# Editing a nanobody against a Bacillaceae PRD domain-containing protein

Target, a PRD domain-containing protein from Bacillaceae: MSSLKKRLEILYENKAITHLSKEICESAIDRFIKPDQEESYAMLVTHLAMAITRHERKEAMEGPPEEMMAEIRQSFHLSEAEEKVNWIEAKMPGFPEEEKQFLLMHFVSALNNEKREGLG

Starting nanobody: QVQLQESGGGLVQPGGSLRLSCSASGSRGFILGMGWYRQALGKQRELVANIDYGGFIIYIDSVKGRFTISRDNAKNMVYLQMNSLKPEDTAVYFCNAEFMFGLPHLYDADYWGQGTQVTVSS

Here is the predicted structure of the unmutated complex.
């Protein structure tokens, strides 16, 4: 079992996240994250699990600061990050815009890390 | 450089209370979240509680109803009020803070304090 999936299992067993959140996050891991990238995605996966659980509980959240949104809009990775966020949104229709903005931030960060790790 | 400083650990009898504090200093980054982990002797470090930028709170089941996490974003502080302490809560407690930085590109990093010992003696 991947280290990220073990983390999700612990969160679920401790009732910190829902079953649906765990399932969607496991699907995202399988689709987007290679085994040797799991550490780089640990923050993203945790925040995704929280965002889905927050949405299921109908809890509101403010989006990222405008300074961070400006960096996201300028990123070479924006289009690829948007594709990943759109895939997640398709599994959770009505996912809040503020949560999508945080996911974009996390995906851009993770994609920047892939380039820095020299994995191509 | 980011520095996390914990305080508030100590020795307490079962049923007692402690309040842990952690300050984050030395950074221009955006704090995504702050939280507490613990590590008992011979065990892996485990999450205790986390509070993110938007105020969403996670607790592990074993501390729900006994522990309360809170934060002061203006001061970059996080607190853990620990009530009804049990011997099983004995561990080193670590503060964690997750940052997003914008330079040279967006990237995240997490930081840890040195830890504070909590001992619940029977």
């Amino acid at each position: 079992m991947s280290s990220l999936k073990k983390r999700l299992e612990i969160l679920y067993e401790n009732k910190a996240i829902t079953h649906l959140s765990k399932e969607i996050c496991e699907s995202a891991i399988d689709r987007f994250i290679k085994p040797d990238q799991e550490e780089s995605y640990a923050m993203l996966v945790t925040h995704l699990a929280m965002a889905i659980t927050r949405h299921e509980r109908k809890e509101a959240m403010e989006g990222p600061p405008e300074e961070m949104m400006a960096e996201i809009r300028q990123s070479f990775h924006l289009s690829e990050a948007e594709e990943k966020v759109n895939w997640i949104e398709a599994k959770m229709p009505g996912f809040p815009e503020e949560e999508k903005q945080f996911l974009l931030m996390h995906f851009v960060s993770a994609l920047n890390n892939e380039k820095r790790e020299g994995l191509g | 450089q980011v520095q996390l400083q914990e305080s508030g650990g100590g020795l307490v009898q079962p049923g007692g209370s402690l309040r842990l504090s952690c300050s984050a200093s030395g950074s221009r980054g955006f704090i995504l979240g702050m939280g507490w982990y613990r590590q008992a002797l011979g065990k892996q470090r485990e999450l205790v509680a986390n509070i993110d930028y938007g105020g969403f709170i996670i607790y592990i089941d074993s501390v729900k109803g006994r522990f309360t996490i809170s934060r002061d974003n203006a001061k970059n502080m996080v607190y853990l009020q620990m009530n009804s302490l049990k011997p099983e809560d004995t561990a080193v407690y670590f503060c964690n803070a997750e940052f997003m930085f914008g330079l040279p590109h967006l990237y995240d990093a997490d930081y840890w304090g040195q830890g504070t010992q909590v001992t619940v003696s029977s």

The site is largely helical. Target Met43, Met50, Met68, Phe102 and Met105 offer nonpolar surface, interspersed with polar His47, Arg54, Glu71, His106 and Ser109. The nanobody's CDR1 lies against target Pro65 and His106, CDR2 covers Met50 and Arg54, and CDR3 stretches from Met43 to Glu71 and Asn112.

Every structure and effect here is predicted, and none comes from a binding measurement. Both chains are numbered sequentially, without an antibody numbering scheme. Edits are always in the binder, and each mutant is built on and compared with the baseline, the best design so far.

1. D52M/I58L is predicted to hurt binding. In CDR2, binder Asp52 forms a salt bridge with target Arg54, while Ile58 rests against target Ala16 and Met50. Methionine cannot pair with a charge, and leucine branches at a different point. Either could matter, but the mutant cannot be placed reliably on the target.

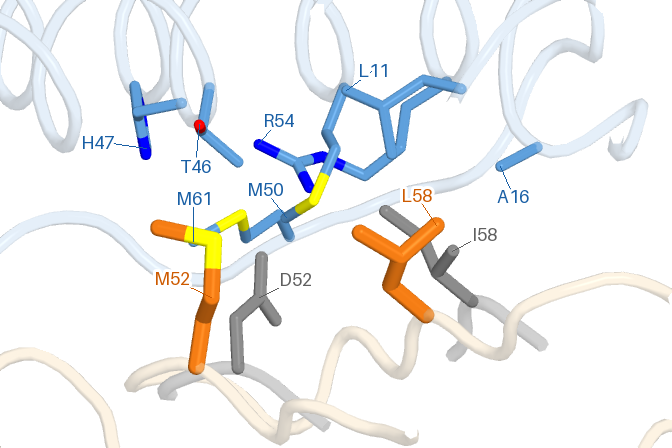
D52M and I58L near target Ala16, Met50 and Arg54, with old side chains gray, new ones orange and target residues blue. The close-ups each come from a single predicted structure, whose polar contacts are dashed; some don't hold up in repeat predictions, and the text doesn't count them.

2. For G54V/L106T/Y107A, the computed outcome is strongly negative. Binder Leu106, in CDR3, lies against target Glu71, Ile72 and Val108, whereas Gly54 and Tyr107 only graze the target. The mutant's pose is uncertain. Small, polar threonine plausibly fills the leucine's place poorly, though the other edits may contribute.

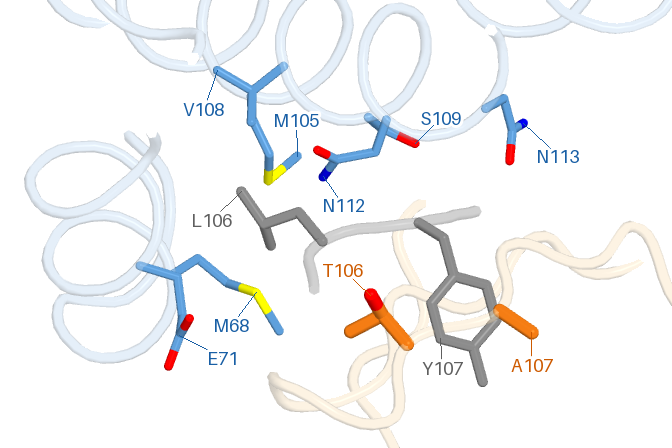
L106T and Y107A laid onto the baseline pose, near target Glu71, Val108 and Ser109.

3. Introducing L32M/F56Q lowers predicted affinity. Binder Leu32, in CDR1, meets target His106, and Phe56, in CDR2, covers target Met50 and Arg54. No dependable pose emerges. Glutamine may be too polar a partner for Met50, but its effect cannot be separated from that of L32M.

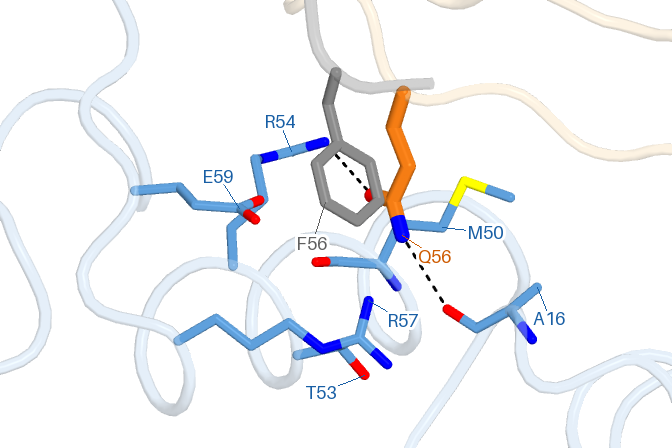
F56Q near target Met50, Thr53 and Arg54.

4. G102N/A109F is expected to weaken binding. Both CDR3 positions start with marginal contacts: binder Gly102 with target Met68 and Glu71, and Ala109 with target Met43. Larger residues might crowd the site or reshape the loop, but the mutant's placement is too doubtful to tell.

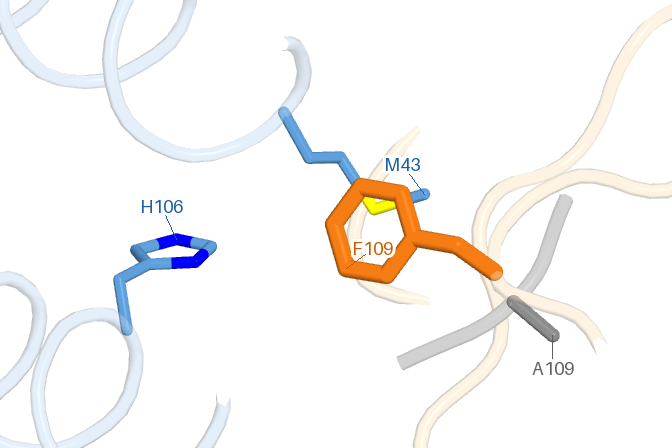
A109F laid onto the baseline pose, near target Met43 and His106.

5. Against the baseline, L32D/L106T/Y107F computes as far worse. It puts a charge where binder Leu32 meets target His106, shrinks Leu106 and removes the hydroxyl of Tyr107. Its pose is unresolved. Both mutants carrying L106T fare very badly, which suggests that the leucine matters without isolating it.

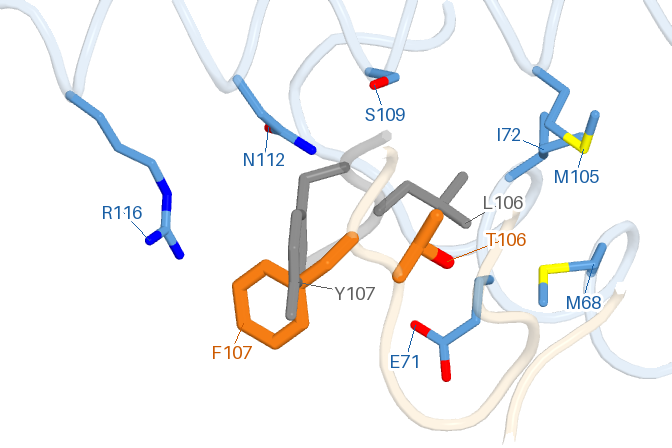
L106T and Y107F laid onto the baseline pose, near target Glu71, Ile72 and Ser109.

6. Introducing L103G/H105G raises predicted affinity. Binder Leu103 has no lasting contact, but the glycine replacing it forms a backbone hydrogen bond to target Glu71. His105 rests on target Asn112, which Gly105 only brushes. The pose shifts: binder Tyr53 gains a hydrogen bond to target His47, Leu32 moves from target His106 to Met43, and the Asp52 salt bridge is lost. Glycine's flexibility may let CDR3 bring its backbone closer. This mutant becomes the baseline.

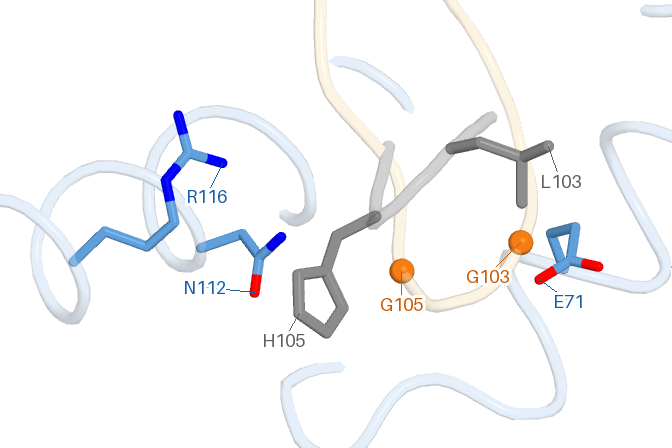
H105G and L103G near target Glu71, Asn112 and Arg116.

7. G105N/Y107G is predicted to hurt binding badly. Binder Gly105 skims target Glu71 and Asn112, and Tyr107 skims target Ser109 and Arg116. Such light contacts do not explain the loss, and the mutant has no trustworthy pose. The loop's shape may depend on where its glycines fall.

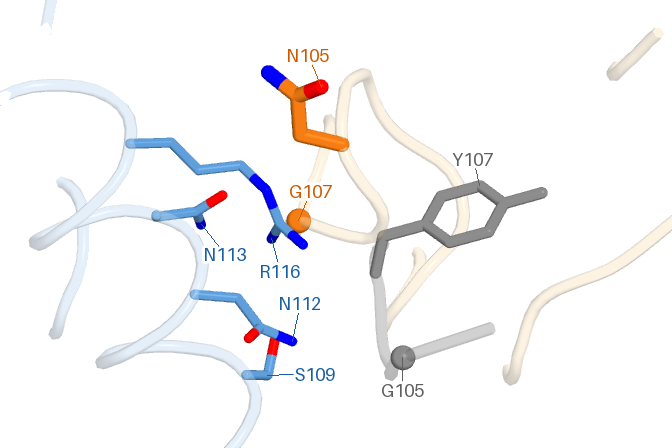
Y107G and G105N near target Ser109, Asn112 and Arg116.

8. For F56L/D110L, the computed outcome is positive. Binder Phe56 by now touches target Leu11, Thr46 and Met50, and leucine keeps only Met50. Position 110 has no stable contact before or after. Elsewhere, Asp52 regains its salt bridge with target Arg54, Ile58 returns to Ala16 and Leu32 to His106, while Tyr53 loses its hydrogen bond to His47. A smaller nonpolar residue may seat CDR2 better, though D110L could share the credit. Both edits are carried forward.

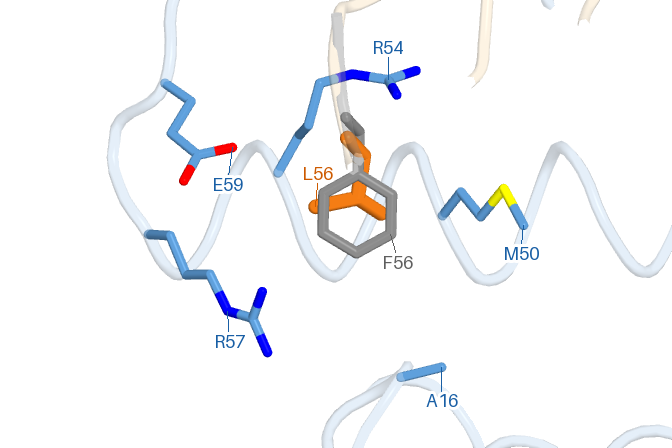
F56L near target Ala16, Met50 and Arg54, with the old binder laid onto the new pose.

9. Introducing L32N/D108E sharply lowers predicted affinity. Binder Asp108, in CDR3, lies against target Met43 and hydrogen bonds to Ser109. Glutamate keeps the charge but may overreach, while asparagine removes the nonpolar contact of Leu32 with target His106. With the pose uncertain, either edit could be responsible.

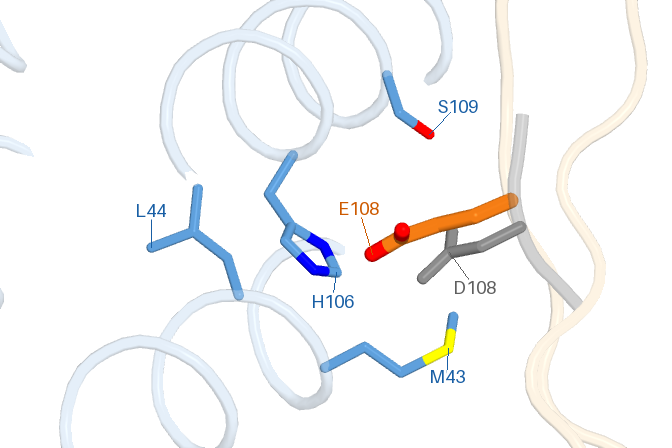
D108E near target Met43, His106 and Ser109.

10. Y107I is expected to help binding. Binder Tyr107 grazes target Ser109, and isoleucine grazes both Ser109 and Arg116. The larger changes are next door: Leu106 switches its backbone hydrogen bond from target Asn112 to Ser109 and leaves Ile72, while Asp108 loses its backbone bond to Ser109. This single edit probably acts by adjusting the loop, and it joins the baseline.

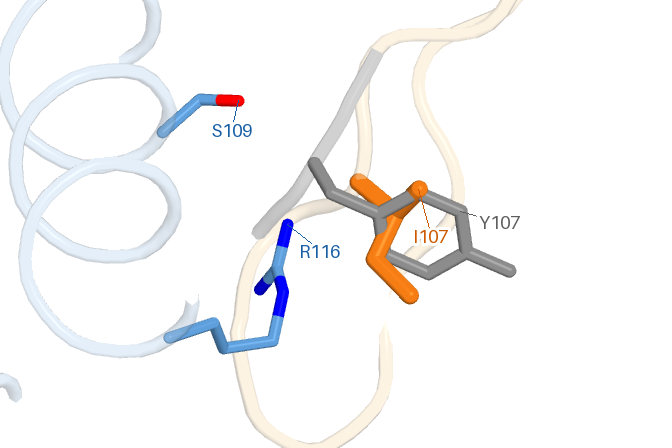
Y107I near target Ser109 and Arg116.

11. Against the baseline, I57T computes as worse. Neither residue at this CDR2 position holds a contact with the target. However, binder Tyr53 loses a hydrogen bond to target His106 and Leu56 leaves Thr53, although Leu32 gains Phe102. The isoleucine may help position its neighbors.

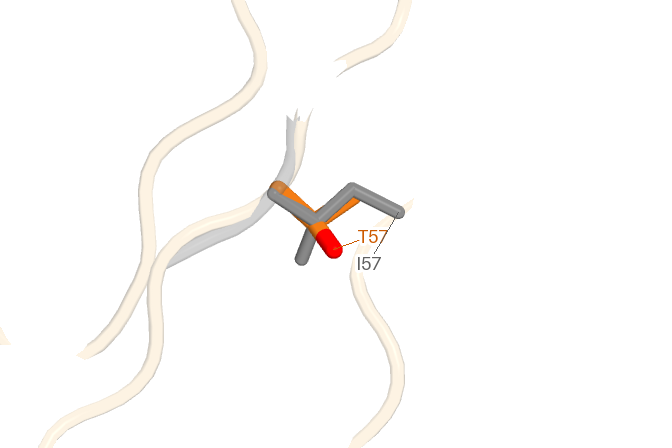
I57T, with no target residue close enough to be drawn.

12. Introducing L56R/G102L/P104G reduces predicted affinity. Binder Leu56 covers target Met50, Thr53 and Arg54. Arginine keeps only Arg54 and adds a salt bridge to target Glu59, but sits near the like charge of Arg57. In CDR3, Leu102 reaches target Glu67 and Met68, and Gly104 makes a backbone hydrogen bond to Asn112. These gains may be outweighed by repulsion and lost packing, including that of binder residues 30, 32 and 53.

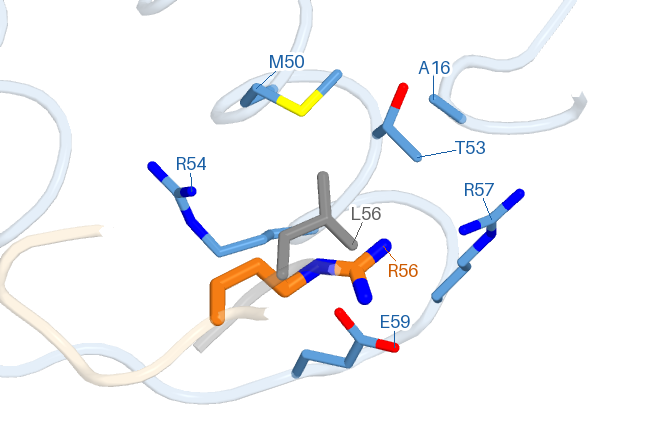
L56R near target Met50, Arg54, Arg57 and Glu59.

13. F30Y/I31P/P104N is predicted to improve binding. In CDR1, binder Tyr30 keeps the phenylalanine's contacts with target Pro65 and Phe102 and adds Met68. Position 31 stays off the target, though proline may stiffen the loop. Asn104 brushes target Glu71, as the proline did, and also Asn112. The wider aromatic contact is a plausible cause, but no edit is isolated. All three enter the baseline.

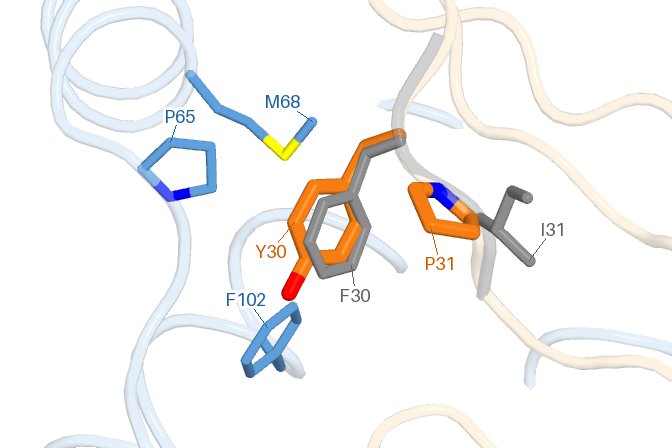
F30Y and I31P near target Pro65, Met68 and Phe102.

14. For I57T/G102L/A109S, the computed outcome is negative. Binder Gly102 only skims target Glu71, whereas leucine reaches Glu67 and Met68. Positions 57 and 109 remain without stable contacts. CDR3 gains further interactions, but Leu32 leaves target His106 and Leu56 leaves Thr53, the latter echoing I57T alone.

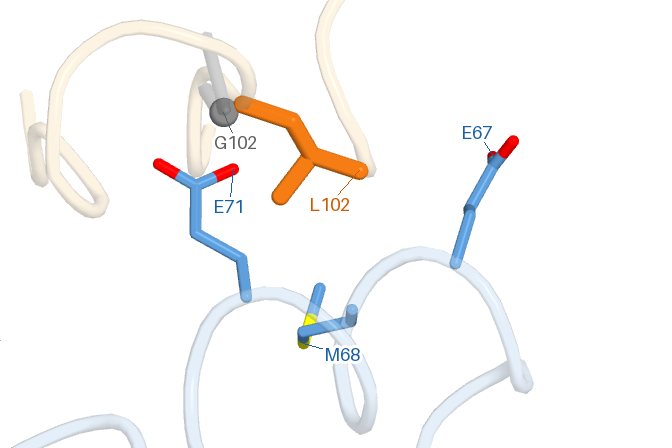
G102L near target Glu67, Met68 and Glu71.

15. Introducing G102L/A109S leaves predicted affinity about unchanged, so the baseline stays. Binder Leu102 again meets target Glu67 and Met68, but Met100 loses Met68 and Leu32 loses His106, suggesting an even trade. Ser109 of the binder makes no lasting contact. Because this mutant differs from the previous one only by keeping Ile57, the comparison points to I57T as the cause of that loss.

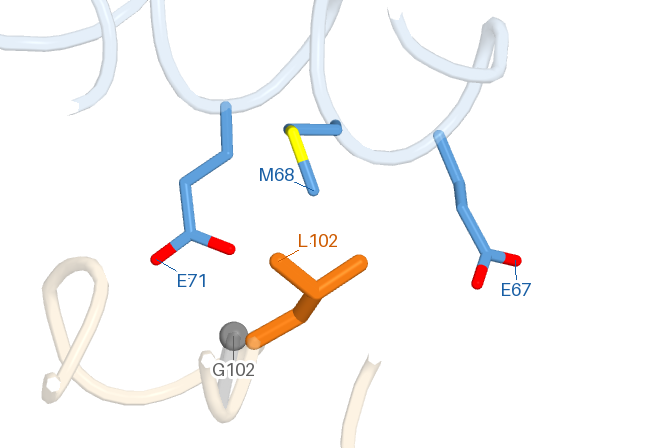
G102L beside target Glu67, Met68 and Glu71.

16. Y59S/E98R is expected to hurt binding severely. Binder Tyr59 only grazes target Asn14, but Glu98, in CDR3, lies against target Met43 and hydrogen bonds to His47. Arginine is longer, oppositely charged and unable to accept that bond through its side chain. This is the likelier cause, although the pose is unreliable and Y59S may contribute.

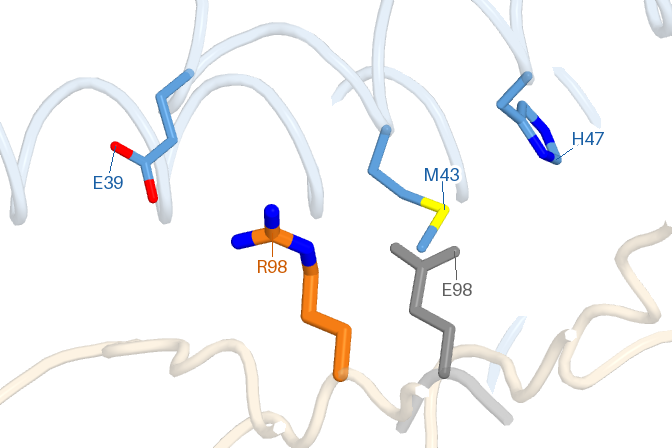
E98R near target Glu39, Met43 and His47.

The best design is mutant 13, which carries F30Y/I31P/F56L/L103G/P104N/H105G/Y107I/D110L. It is predicted to bind far better than the starting nanobody, with a confidently modelled interface.

Final nanobody: QVQLQESGGGLVQPGGSLRLSCSASGSRGYPLGMGWYRQALGKQRELVANIDYGGLIIYIDSVKGRFTISRDNAKNMVYLQMNSLKPEDTAVYFCNAEFMFGGNGLIDALYWGQGTQVTVSS

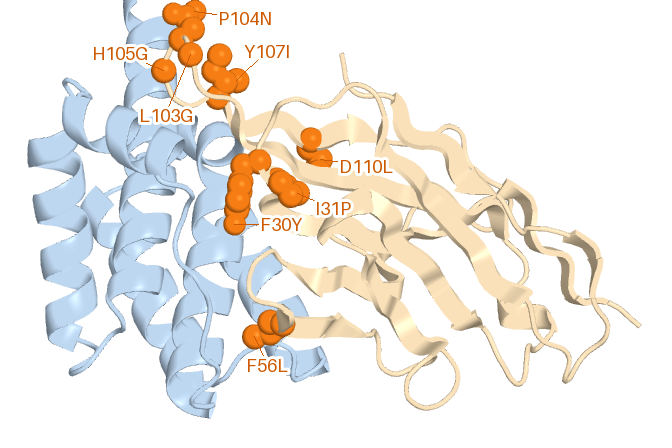
The final complex, with the target pale blue, the binder pale orange and side chains that differ from the start as orange spheres.

## What this target wants from a binder

The predictions favor nonpolar or aromatic side chains across much of the site. In CDR1, Tyr30 covers target Pro65, Met68 and Phe102, and Leu32 meets His106. In CDR2, Tyr53 lies among target His47, Met61, Phe102 and His106, while Leu56 and Ile58 cover Met50. In CDR3, Met100 and Leu106 share target Met105 and Ser109.

The favored design also keeps three acidic residues: Asp52 paired with target Arg54, Glu98 bonded to His47, and Asp108 against Met43. Its glycines at 103 and 105 offer their backbones to target Glu71, and framework Asp61 and Lys64 bond to target Asn14. Isoleucine is preferred over threonine at 57 and over tyrosine at 107, apparently for indirect reasons.

The predictions argue most directly against I57T. They also caution against polar residues at 32, 56 and 106 and against replacing the three acids, though those edits appear only in combinations. Added contacts, such as those of Leu102, bring no predicted gain here when established ones are lost along the way.